# Reshaping a minibinder against a bacterial single-stranded DNA-binding protein

A phenylalanine sits at the very tip of this target, ending a tail rich in acidic residues. The target is the single-stranded DNA-binding protein from Coriobacteriia, and the binder is a helical miniprotein of 82 residues.

Target sequence: MSINKVLISGNLTRDPELRATASGMPVLGLGVAVNDRRKNQSTGDWEDFPNFIDCTMFGSRAESVANFLSKGSKVAIEGKLRWSQWERDGQKRSKIEVIIDEIEFLSSRDSSAHASHVKDIEIPEAPAITVYDEDIPF

Starting binder: SHHELAEAERRVRRLLSRFQREYIFLLPMYGSIYEFLVAKFGKNSKITQSFRRWARSYLYGLRDTIRMLRRRLARIRRARAQ

Modelled complex:
């Protein structure tokens, strides 16, 4: 049994594309820019290197998720890689994409359609007791 | 609705757990790689410092995502408590 899991975060490069299969199942297409930094071997300097990742979500939730997404939306995604191959005009074509299992919105809740207009009540301070709040030791 | 909030909480908690596990796994691994590079090439070598900057940037990205998901989870929990 092979392991196939993807965990990414990034920003949508375009508005989501919602369509349906021949059987009527919703299909949501997303382009996600996943920024990385790579060392330029010629200069020795680190530079931004965006990875443009195609992501696809199937099923009824894809339709509801599409309503909350737009170009620039920041998302967190868990999913798996899928490789596809087909022929078009006598030529073989292929792609690899992420099939989304889970998606959440991270920072684009400034949309007027969101509950950003609900008055925020002061949130009690939570204890800062997690490893995620400690300094990185190197 | 109430059942929609419960589903949202489960989804956020699951995704949060995935990012948290990644951070917990990578933090000590990158620390060990850093110590190896310090021992082999020196703390101030370009190789050691380049890895350090990259690793810290990646770990900060994970922490930022974890913090945002934790805030979202807290908001969902508050909405469910009302």
């Amino acid at each position: 049994m092979s392991i196939n899991k993807v965990l990414i975060s990034g920003n949508l490069t375009r508005d989501p594309e919602l369509r349906a299969t021949a059987s009527g199942m919703p299909v949501l297409g997303l382009g996600v820019a996943v920024n990385d930094r790579r060392k330029n071997q010629s200069t020795g300097d680190w530079e931004d290197f965006p990875n443009f990742i195609d992501c696809t979500m199937f099923g009824s939730r894809a339709e509801s998720v599409a309503n909350f997404l737009s170009k620039g939306s920041k998302v967190a995604i868990e999913g798996k890689l899928r490789w596809s191959q087909w022929e078009r005009d006598g030529q073989k074509r292929s792609k690899i994409e992420v099939i989304i299992d889970e998606i959440e919105f991270l920072s684009s809740r400034d949309s007027s359609a969101h509950a950003s207009h609900v008055k925020d009540i002061e949130i009690p301070e939570a204890p800062a007791i997690t490893v995620y709040d400690e300094d990185i030791p190197f | 609705s109430h059942h929609e909030l419960a589903e949202a909480e489960r989804r956020v908690r699951r995704l949060l757990s995935r990012f948290q596990r990644e951070y917990i796994f990578l933090l000590p691994m990158y620390g060990s790689i850093y110590e190896f590079l310090v021992a082999k090439f020196g703390k101030n070598s370009k190789i050691t410092q380049s890895f350090r900057r990259w690793a810290r940037s990646y770990l900060y990205g994970l922490r930022d995502t974890i913090r945002m998901l934790r805030r979202r989870l807290a908001r969902i929990r508050r909405a469910r408590a009302q």

Every structure and outcome here is computed rather than measured. Each candidate makes one or two substitutions in the incumbent, the best design so far, and is compared with it. The first incumbent is the starting binder, which cannot be placed on the target with confidence.

## R52H

R52H, in the binder's second helix, leaves predicted binding about the same. Histidine is shorter than arginine and mostly uncharged, but neither version docks reliably, so there are no contacts to compare. The incumbent stays.

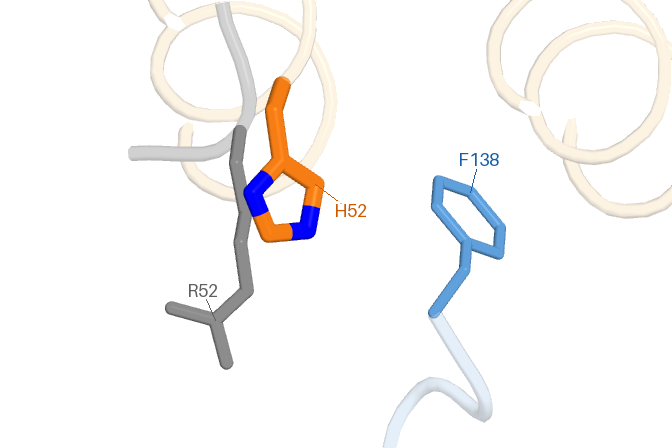
Close-up of R52H, with the old side chain in gray, the new one in orange and target F138 in blue. Each close-up shows one of several predicted models, with close polar atoms joined by dashes; only those that persist from model to model count as bonds in the text.

## L59M

Also in the second helix, L59M is computed to be roughly neutral. A branched hydrophobic side chain becomes a more flexible one, and the binder's placement remains uncertain. L59 is retained.

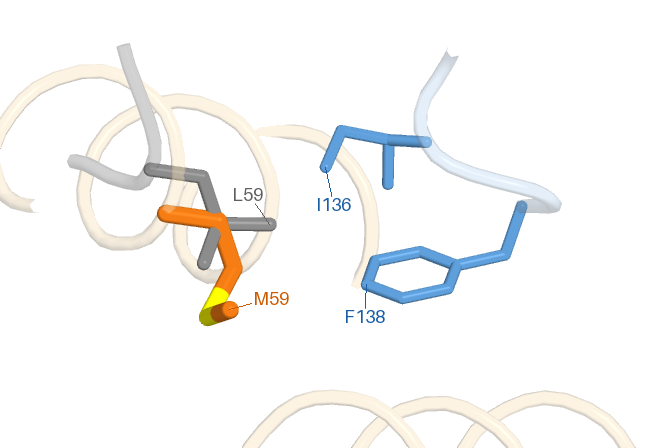
L59M shown with target I136 and F138.

## L27Y

With L27Y in the first helix, the candidate is predicted to bind more weakly. Tyrosine adds bulk and a hydroxyl group, but without a dependable pose the cause is unclear. The substitution is dropped.

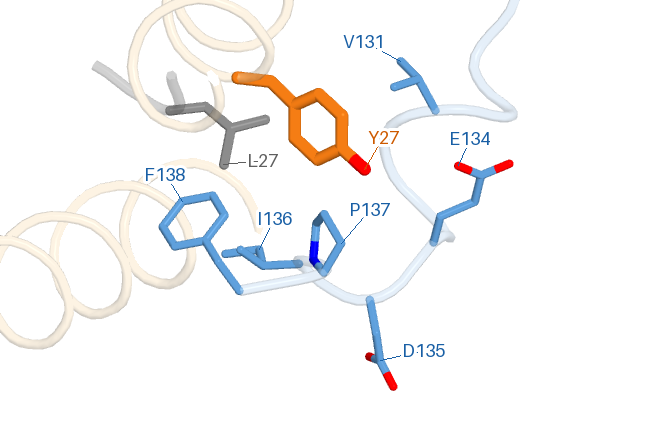
L27Y shown with target V131, I136, P137 and F138.

## A55L

A55L is expected to hurt and is set aside. Leucine needs more room on the second helix than alanine, although neither model is certain enough to demonstrate crowding.

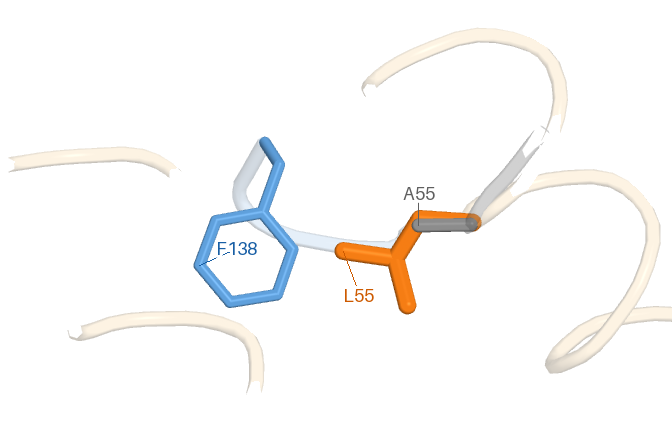
A55L shown with target F138, the old binder laid onto the new pose.

## R70K

R70K makes little difference to predicted binding. The exchange preserves a positive charge on the second helix, and the binder still finds no settled position. The incumbent is unchanged.

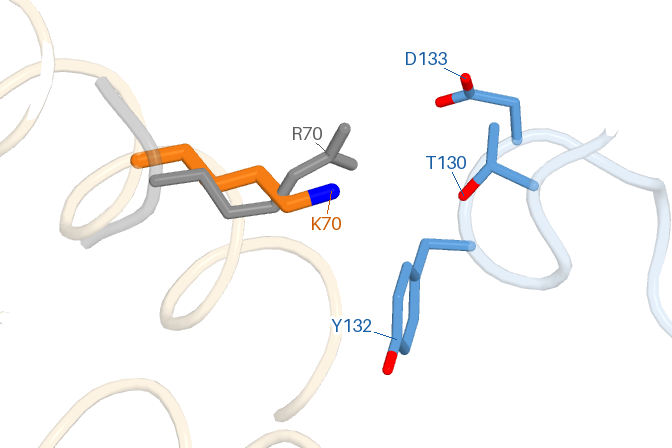
R70K shown with target T130, Y132 and D133.

## R18N

The R18N candidate is predicted to bind about as well as the incumbent. It does yield readable contacts: N18, in the first helix, rests against target L7 and hydrogen-bonds to target E78, both on strands. These bring no clear advantage, so R18 stays.

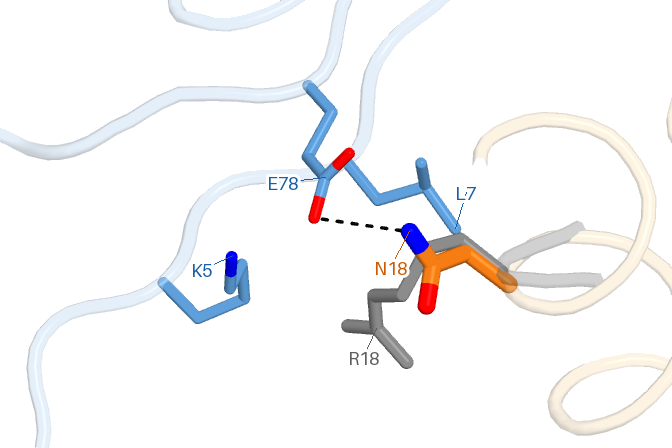
R18N shown with target K5, L7 and E78.

## R53A

R53A is predicted to boost binding and becomes the incumbent. The binder now docks credibly, yet A53, in the second helix, makes no consistent target contact. The benefit may come from removing a long, charged side chain that hindered docking.

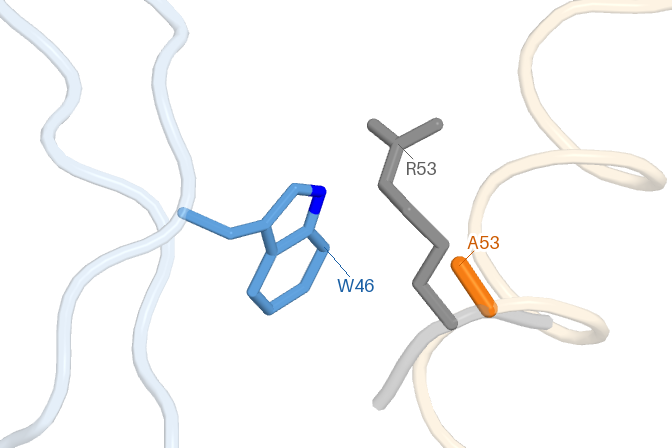
R53A shown with target W46.

## L27N and L69V

Together, L27N and L69V are computed to be unfavorable. In the incumbent, L27 grazes V131, I136, P137 and F138 of the target's tail, while L69, in the second helix, packs against target E104 and L106. The candidate loses its reliable pose and is discarded. Either the polar asparagine or the shorter valine could be responsible.

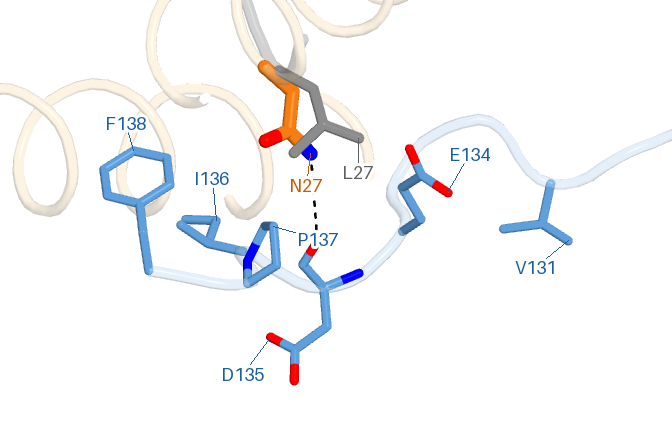
L27N shown with target V131, I136, P137 and F138.

## L27Y with A53 in place

On this background, L27Y is predicted to diminish binding. Leucine's light touch on the tail gives way to an uncertain placement, and the incumbent stands. Both tyrosine candidates suggest that this spot suits a moderately sized aliphatic side chain better than a large polar ring.

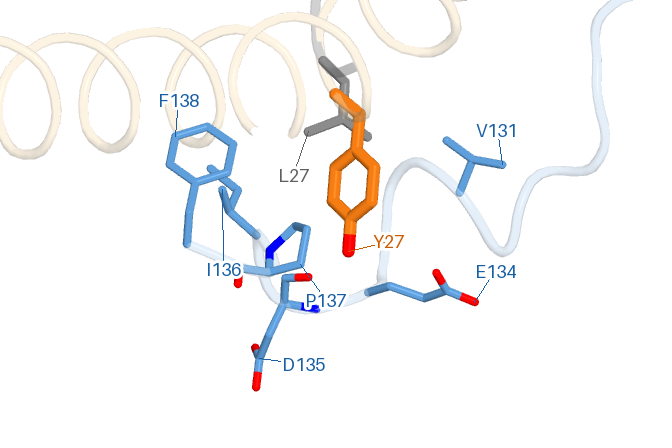
L27Y shown with target V131, I136, P137 and F138, the variant laid onto the earlier design's pose.

## I24V and Y60E

Combining I24V and Y60E is expected to hurt. Beforehand, I24 in the first helix lies against target P127 and Y132, and Y60 in the second against target I136; afterward, no pose is trustworthy. Valine trims hydrophobic surface and glutamate puts negative charge near an acidic tail, but their effects cannot be separated. Neither is kept.

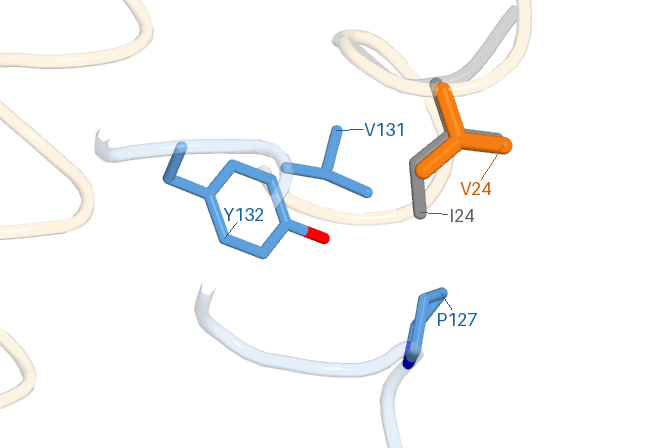
I24V shown with target P127, V131 and Y132, the variant laid onto the earlier design's pose.

## L15M and S57F

The candidate carrying L15M and S57F is predicted to bind more tightly and takes over as incumbent. In the first helix, L15 touches target A76 and E104, whereas the longer M15 also reaches I77, E78, E102 and I103 across the strands. In the second, S57 only brushes target R37, while F57 packs against both D36 and R37. Binder K46 also moves away from the like-charged target K39. Broader packing plausibly explains the gain, though neither substitution can be credited alone.

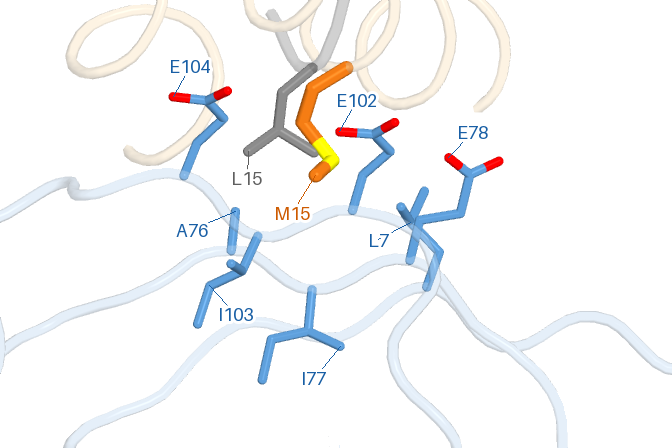
L15M shown with target A76, I77, E78, E102, I103 and E104.

## F57R

F57R is predicted to diminish binding sharply. The ring's packing against target D36 and R37 is lost, along with any convincing pose. Arginine might in principle pair with D36, but repulsion from R37 and the missing aromatic surface probably matter more. F57 stays.

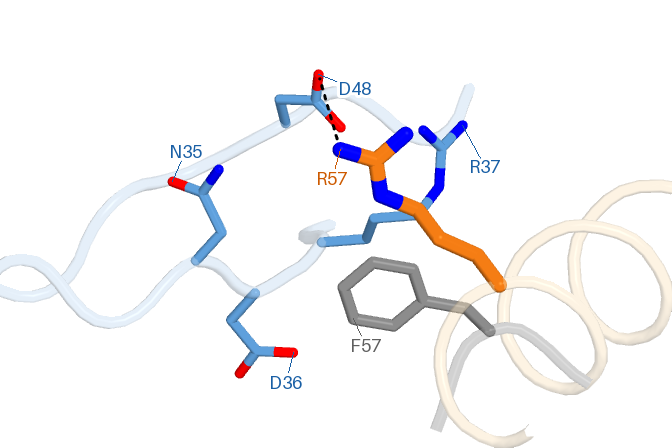
F57R shown with target N35, D36, R37 and D48.

## Y60W

Predicted binding hardly moves with Y60W. Tyrosine packs against target I136, while the larger tryptophan only skims it, so extra ring area apparently buys nothing here. The incumbent keeps Y60.

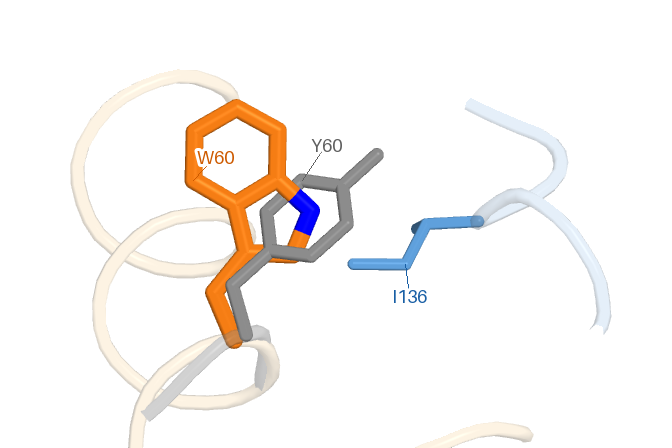
Y60W shown with target I136.

## R11F

R11F, in the first helix, is computed to be strongly unfavorable and is not adopted. R11 packs against target R61 and E102, despite sharing R61's positive charge. Phenylalanine removes that repulsion, yet the candidate no longer docks reliably. A flexible, charged side chain may fit beside the target's glutamates better than a rigid nonpolar ring.

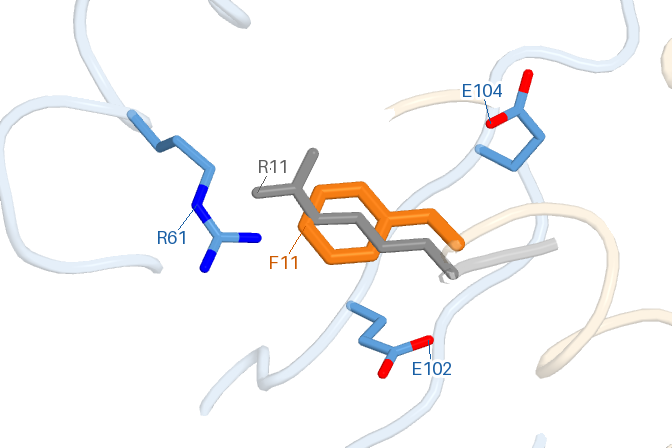
R11F shown with target R61, E102 and E104.

## S50D

S50D is predicted to boost binding greatly, making this the new incumbent. S50, in the second helix, packs against target W46. Aspartate keeps that contact and also reaches target K39, forming a salt bridge that neutral serine cannot. Elsewhere, binder R14 gains a salt bridge to target E78, though it also approaches the positive target K5. The new charge pairs probably account for much of the gain.

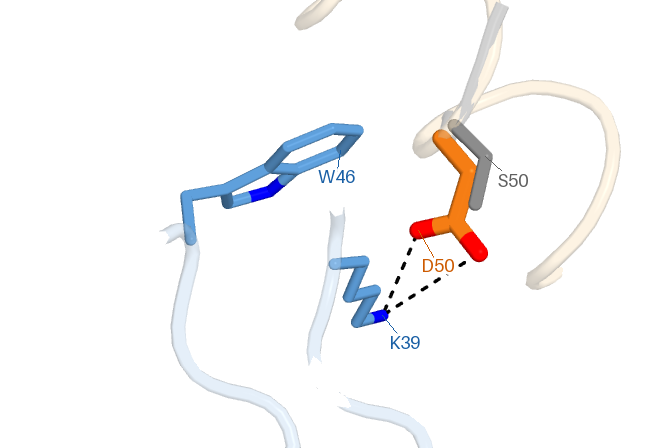
S50D shown with target K39 and W46.

## V12A

V12A is expected to help and is carried forward. In the first helix, V12 packs against target E104, whereas A12 makes a backbone hydrogen bond to it. Binder L69 regains packing against E104, while binder R11 loses a salt bridge to that residue. The smaller side chain may let the helix settle more comfortably around the glutamate.

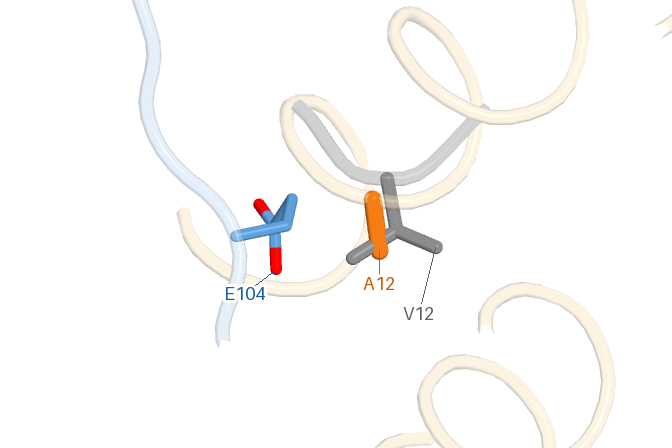
V12A shown with target E104.

## The resulting design

The best design carries V12A, L15M, S50D, R53A and S57F. It is predicted to bind far more tightly than the start, with a confidently modelled interface.

Final binder: SHHELAEAERRARRMLSRFQREYIFLLPMYGSIYEFLVAKFGKNSKITQDFRAWARFYLYGLRDTIRMLRRRLARIRRARAQ

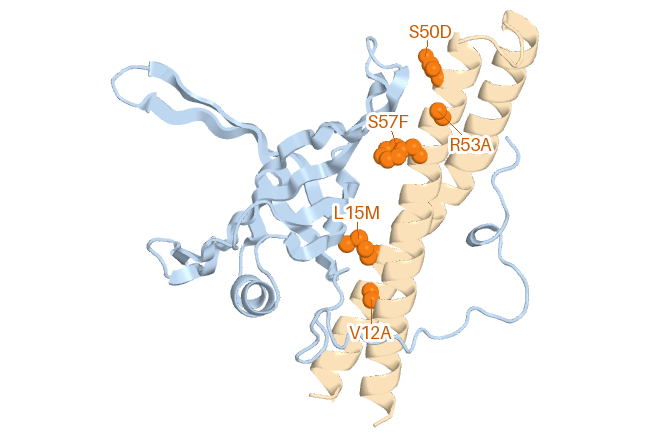
The whole final complex, with the target in pale blue, the binder in pale orange and side chains that differ from the start as orange spheres.

## What this target wants from a binder

On the target's strands around L7, A76, E78 and E104, the predictions favor hydrophobic packing bordered by positive charge. Binder M15 and F19 supply packing, with M68 and L69 against target L106. Binder R14 and R18 pair with target E78, and binder R72 with target E104. Nearby, binder position 12 does better small, and position 11 as arginine than as phenylalanine.

Around target D36, R37, K39 and W46, the predictions favor an acid at binder position 50, a small residue at 53 and an aromatic ring at 57, though the ring's advantage over serine is seen only alongside M15. Binder W54 packs against target W46 and hydrogen-bonds to target D36.

The target's tail is modelled against hydrophobic side chains and arginines. Binder Y30, Y34, A55 and L59 surround its terminal F138, binder Y60 meets I136, and binder Y23, I24 and I66 meet Y132. Binder R56, R63 and R67 hydrogen-bond to the tail's backbone, and R67 pairs with target D133. Most of these contacts are not tested individually.

The predictions argue against arginine at binder positions 53 and 57, phenylalanine at 11, tyrosine at 27 and, on the starting background, leucine at 55. They also disfavor the pairs L27N with L69V and I24V with Y60E, each of which gives up hydrophobic surface that lies against the target.